Biochemist: What is the target, and where does the binder sit?

Structural biologist: It is a RecA family profile 1 domain-containing protein from Otomorpha, possibly just one domain. The site is an exposed strand edge flanked by helices. All structures and outcomes here are computed estimates, and none has been measured.

Biochemist: The target sequence is: MSETGAQLFARLEGRRCLKDIEPQLFPEDCGPLQGDIVELHGTEGTAKTEMLYHLIVRCILPTKHGGLEAEVMFVDTDFHFDTLRLVTILEARLAQLAAGAASEKHPKEGTEEEEGDEETVKACLRRLFVVHCSSSAQMLLSFHYLEGWFSSRPALGLLVLDSISAFYWQDRSGGGESVPRQEANLRKCAQLLDRLRRDYCIVVFATVHAVMRNYGSSEASSSTAPRPCEAPSPSSSSSSSNFRRWSTVVDFDKPYLCRAWQRLVTHRLVFSKSDILKGRRPVFSVACTTTRTRGVKRSSFCIADTGLQFL

The starting 64-residue minibinder, our first incumbent, is: LEDYLEELLDLVKGFTVDDDGYTIKLEEVYYRIGETGYESIRLYFKITNKDTGDVYYIYFEVFI

Here is the predicted structure of the unmutated complex.
Amino acid sequence: MSETGAQLFARLEGRRCLKDIEPQLFPEDCGPLQGDIVELHGTEGTAKTEMLYHLIVRCILPTKHGGLEAEVMFVDTDFHFDTLRLVTILEARLAQLAAGAASEKHPKEGTEEEEGDEETVKACLRRLFVVHCSSSAQMLLSFHYLEGWFSSRPALGLLVLDSISAFYWQDRSGGGESVPRQEANLRKCAQLLDRLRRDYCIVVFATVHAVMRNYGSSEASSSTAPRPCEAPSPSSSSSSSNFRRWSTVVDFDKPYLCRAWQRLVTHRLVFSKSDILKGRRPVFSVACTTTRTRGVKRSSFCIADTGLQFL
Amino acid sequence: LEDYLEELLDLVKGFTVDDDGYTIKLEEVYYRIGETGYESIRLYFKITNKDTGDVYYIYFEVFI
């Protein structure tokens, strides 16, 4: 008997609890728990990656700076990870905290401990691990390798996958027979993630890029939305189903990837960009649904040079 | 810092997997300073498909 139940519980709970990662993103008391899977869904340019950087900074910051002091594994699948942007956000957050403290002490005499700030940034960055892969085979193999990391590092509580859909189009480019292979690959990824999140109590955040599947009929521009016209809807009694087909991009793009993935997702974040501006900055929206409550939590944010700001 | 790097290296050095069809082996470790001025180590893993001989690389980046 090498460890008491209380010691095991403290080790697992204190190091992997991400419930408070961002209260503004989730319904009250519905933040992600150990083993939860959060899907970030949206088209290109809806700020999903900026949200990931915000969340990562919240994780890797020490508790004394309002962070969760958790380790993060980031799986980068398309040359997307921007270390400079992450560090910019982290440094801006630390500078804001220092300014708050200085205002309590008569800022006129402020002195900076730049080496102390640099060491804090280094300590934060040591909590971040980045793995780079460029194919579905490499991603599957990476998940097997990550099992060693999760088993040996109890503080490693967050897996970020940007994106789980990265190779979807590459796997489909093989002609008409590619769909069954794509579903098989995605099913294997979902099965591995299901095992890893259960066995190691890992929270998973995964991005999914929505893509217009068949653009040809209706949607180059905002102009007159084409009706499903004299084309092939032979029965007007099915017009409500045609209407739903247009209005539900998710249904057309298989935004759930596969059924195995859909069954794992506990929280879904749907991102969009609004026409509204705040100052000169676009306003983005995110809506959270979760299996734990009915209703939808809606939030708005903009992207500043210093990172994401909720409105 | 030295204890952190030793622990990390022990974790990654012990990783050689001989699964059916693939081998995974740590091939290169090198130090870099990024555009941020902060230091990192890149760990390159060579993956070999034993049936085809195809070689793939994945790499990890760890900050120091």

What do Y38W and E61Y do to it?

Structural biologist: Predicted affinity decreases sharply, so the incumbent stays. Binder Y38 lies against target helix residues V87, E118, V121, K122 and L125 and hydrogen-bonds to E91. Tryptophan loses that bond and the E118 contact, a plausible cause. Binder Y61 keeps its backbone bond to target V130, but could also contribute.

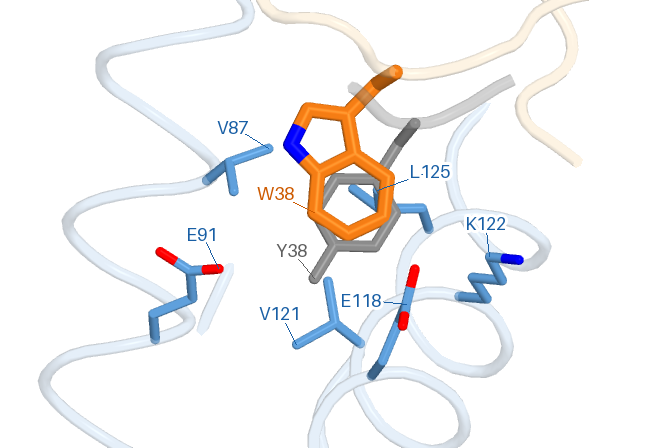
Y38W beside target V87, E91 and L125, with the old side chain gray, the new one orange and target residues blue. Throughout, dashed lines are the polar contacts of just the one model drawn; a bond that most other predictions lack is treated as absent in the text.

Biochemist: What about F15N with F60M?

Structural biologist: That design comes out ahead in the prediction and becomes the incumbent. On the binder's helix, N15 still touches target Y145 and adds G148. On its fourth strand, M60 retains target M73, V131 and W149 while releasing Y145 and L146. Flexible methionine may fit better, though neither mutation is isolated.

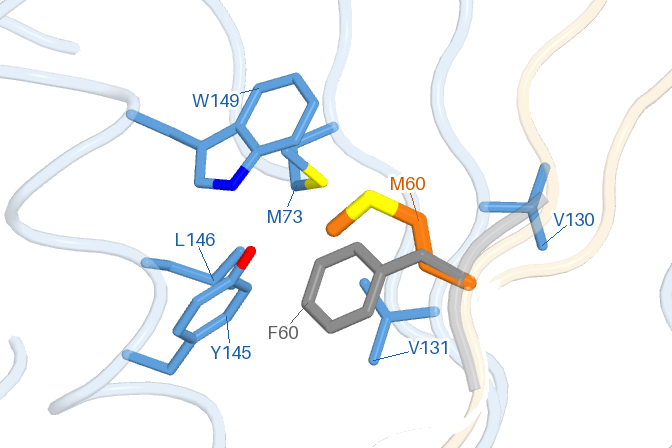
F60M among target M73, V131 and W149.

Biochemist: And N15H with I58M?

Structural biologist: They are predicted to be neutral and are not kept. Binder H15 adds a hydrogen bond to the backbone of target G148, while binder M58 keeps target S142 but loses C133 and Q138. Gain and loss may cancel.

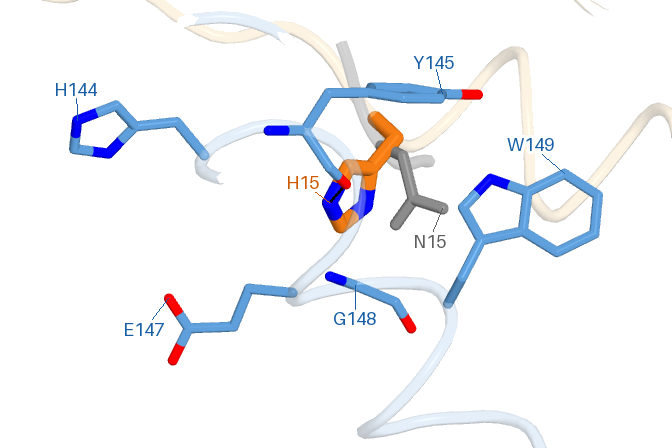
N15H near target Y145 and G148.

Biochemist: How do L11E and T16A fare?

Structural biologist: They are expected to enhance affinity, and both carry forward. Binder L11 rests against target W149 and R153; glutamate gives up W149 but forms a salt bridge with R153 and a hydrogen bond with S152. That polar pairing is the likelier explanation, since binder position 16 only grazes target Y145 either way.

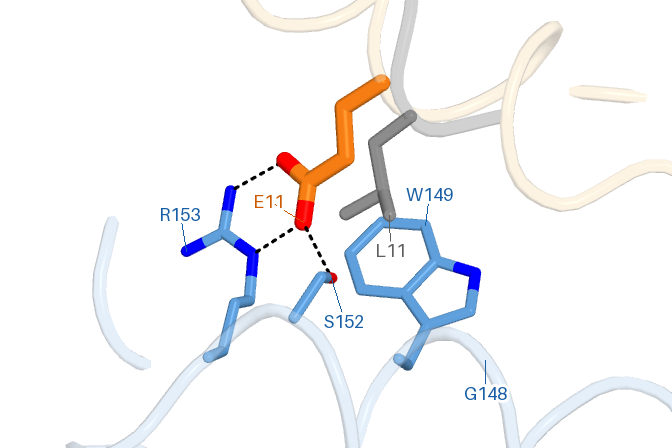
L11E beside target W149, S152 and R153.

Biochemist: What happens with N15M and Y22L?

Structural biologist: The design comes out behind in the prediction and is dropped. Binder position 15 loses target Y145, as do binder V17 and the backbone hydrogen bond from binder V12. Leucine at binder position 22 still meets target L141. A looser hold on target Y145 may be responsible.

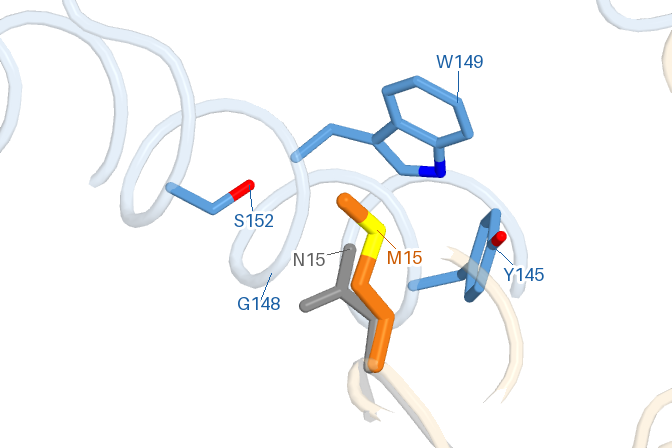
N15M near target Y145, G148 and W149.

Biochemist: And Y4W together with L8K?

Structural biologist: They are predicted to be strongly deleterious, so neither stays. Binder Y4 leans on target R126, which tryptophan hardly reaches. Binder K8 brings a positive charge near target R153, and binder E11 loses its hydrogen bond to target S152. Repulsion probably disturbs this patch.

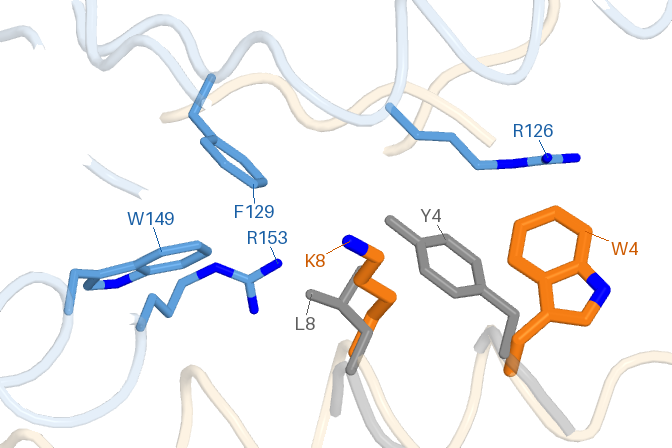
L8K and Y4W near target R126, W149 and R153.

Biochemist: What comes of E11R with M60Y?

Structural biologist: Predicted affinity decreases, and the incumbent stands. Binder R11 touches target S152 but loses the hydrogen bond there and the salt bridge to R153, consistent with the charge reversal. Binder Y60 keeps target V131 and W149 but loses M73, so either mutation could matter.

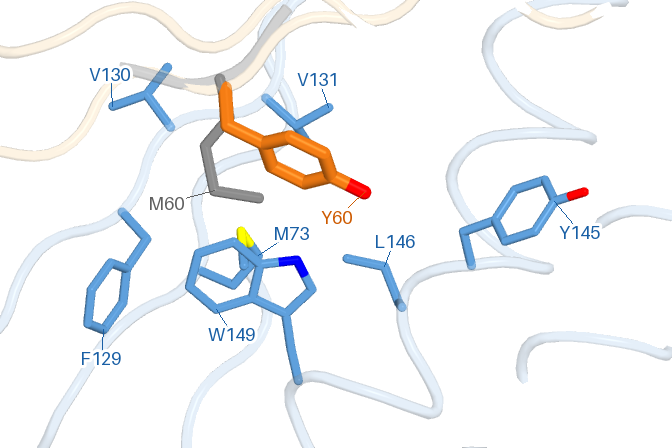
M60Y among target M73, V131 and W149.

Biochemist: How about N15W and F63Q?

Structural biologist: This pair is expected to reduce affinity greatly and is discarded. Binder F63 covers target T83 and L125, whereas polar glutamine keeps only L125. Binder W15 gains a hydrogen bond to target S152, yet binder V12 and V17 lose target Y145. Both lost hydrophobic cover and added bulk on the helix may hurt.

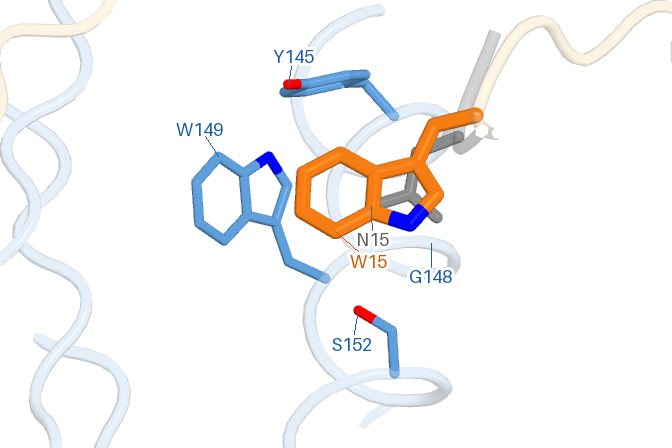
N15W beside target Y145, W149 and S152.

Biochemist: What does E11F with V12S do?

Structural biologist: It is predicted to be harmful and is not adopted. Binder F11 lies against target W149 and S152 but cannot reproduce glutamate's salt bridge or hydrogen bond. Binder S12 only brushes target Y145 and W149, where valine offers a backbone bond and nonpolar contact, respectively.

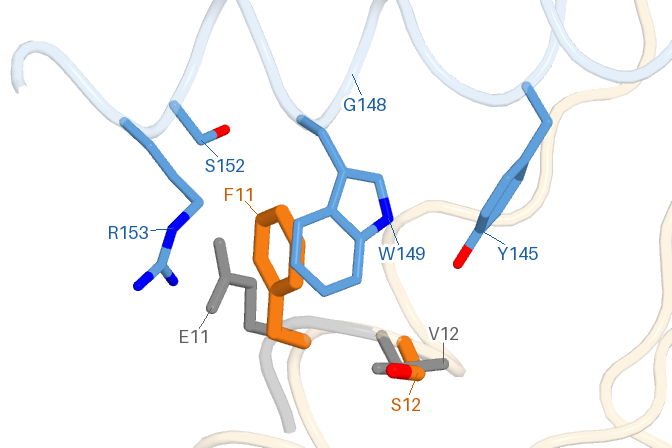
E11F and V12S near target Y145, W149 and R153.

Biochemist: And E11D with I24V?

Structural biologist: That comes out behind the incumbent in the prediction and is set aside. Binder D11 preserves the salt bridge to target R153 but loses S152, probably because aspartate is shorter. Binder V24 still touches target Y145, though binder V12 loses its bond there. Charge alone may not suffice.

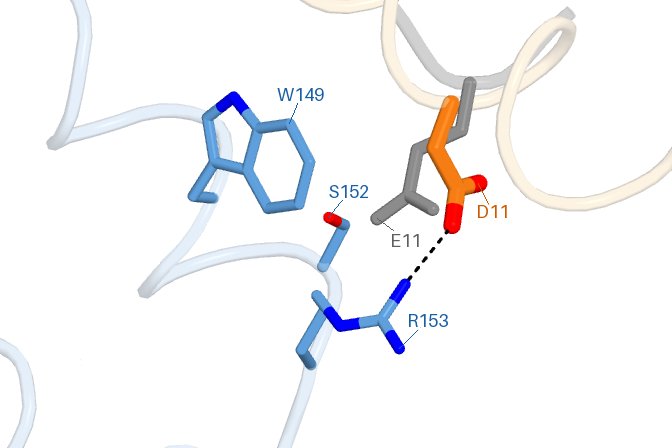
E11D beside target S152 and R153.

Biochemist: What about I58L and F63W?

Structural biologist: They are predicted to be harmless but no better, so the incumbent remains. Binder L58 trades target Q138 for V131 and Y145, while binder W63 keeps target T83 and L125 and adds L128 and V130. Binder V17 and I24 lose target Y145, perhaps offsetting those gains.

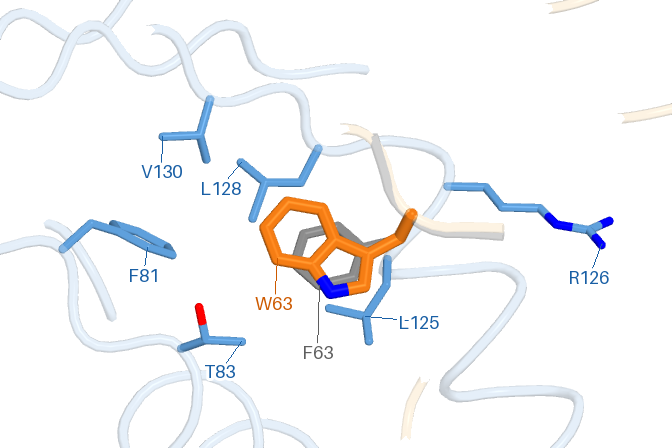
F63W among target T83, L125, L128 and V130.

Biochemist: How do N15Q and Y38K compare?

Structural biologist: They come out far behind in the prediction, and neither is kept. Binder Q15 has no stable target contact, whereas asparagine meets target Y145, G148 and W149. Binder K38 forms a salt bridge with target E91 but loses E118, V121 and K122. The charge pair apparently cannot repay the combined losses.

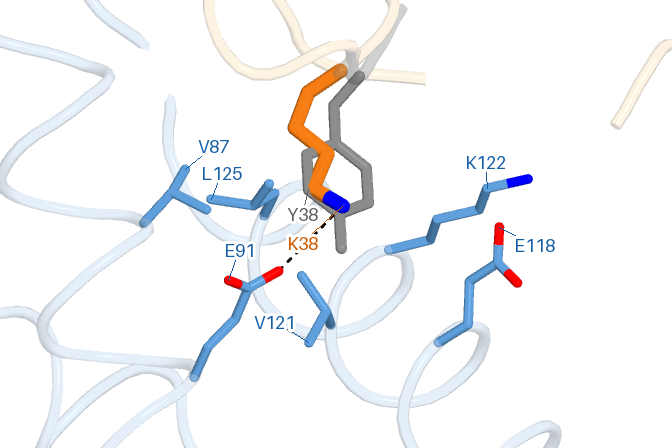
Y38K near target V87, E91 and L125.

Biochemist: What happens with V12A and F45L?

Structural biologist: Predicted affinity increases, making this the incumbent. Binder A12 retains the backbone bond to target Y145 and contact with W149, and binder L45 still meets target Y145. Binder L8 and E11 now engage target W149, and binder I24 reaches target L141, although binder V17 loses target Y145. Smaller side chains may let their neighbours settle closer.

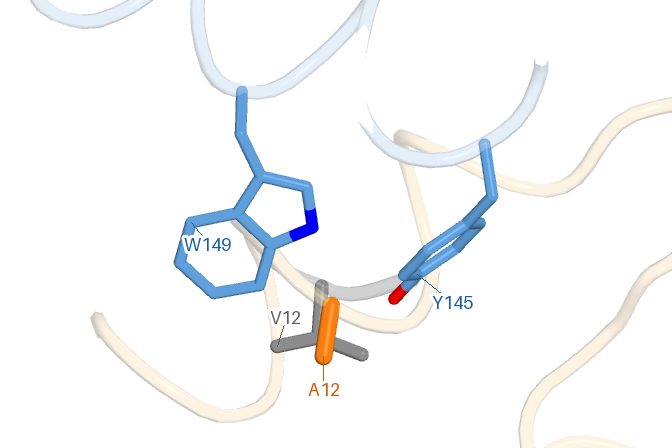
V12A beside target Y145 and W149.

Biochemist: And E35F with E61M?

Structural biologist: Predicted affinity is about unchanged, so neither carries forward. Binder E35 only skims target L84, and phenylalanine finds no lasting partner. Binder M61 keeps the backbone bond to target V130 and adds packing against F81 and V130. The contacts do not explain why that brings no gain.

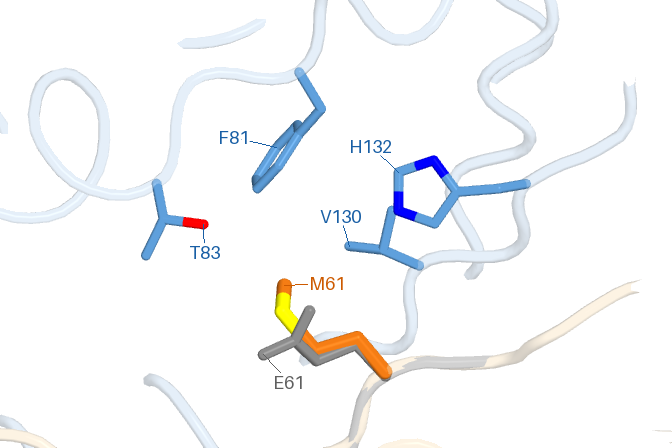
E61M near target F81 and V130.

Biochemist: Which design is best overall?

Structural biologist: The one carrying L11E, V12A, F15N, T16A, F45L and F60M. It comes out far ahead of the start in the prediction, with a confidently modelled interface.

Its sequence is: LEDYLEELLDEAKGNAVDDDGYTIKLEEVYYRIGETGYESIRLYLKITNKDTGDVYYIYMEVFI

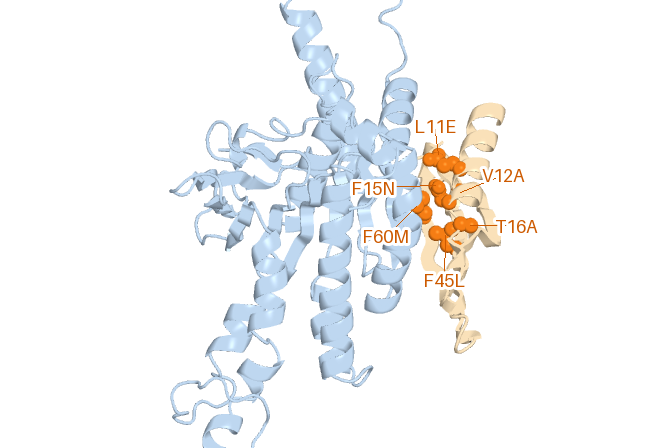
The final complex, with the target pale blue, the binder pale orange and side chains that differ from the start as orange spheres.

Biochemist: So what does this target want from a binder?

Structural biologist: The mutations come in pairs, so individual preferences are inferences. The predictions favor a strand pairing through the backbones of binder positions 59 and 61 with target H132 and V130. Along that binder strand, they favor methionine at 60 and an aromatic ring at 63. At binder position 38 they favor tyrosine, which both covers the target's helical surface and hydrogen-bonds to its E91.

On the binder's helix, they favor glutamate at 11, reaching target S152 and R153. Around target Y145 and W149, they favor modest binder side chains: alanine at 12, asparagine or perhaps histidine at 15, and leucine at 45. They disfavor positive charge at binder positions 8 and 11, serine at 12, methionine, tryptophan or glutamine at 15, tryptophan or lysine at 38, and glutamine at 63.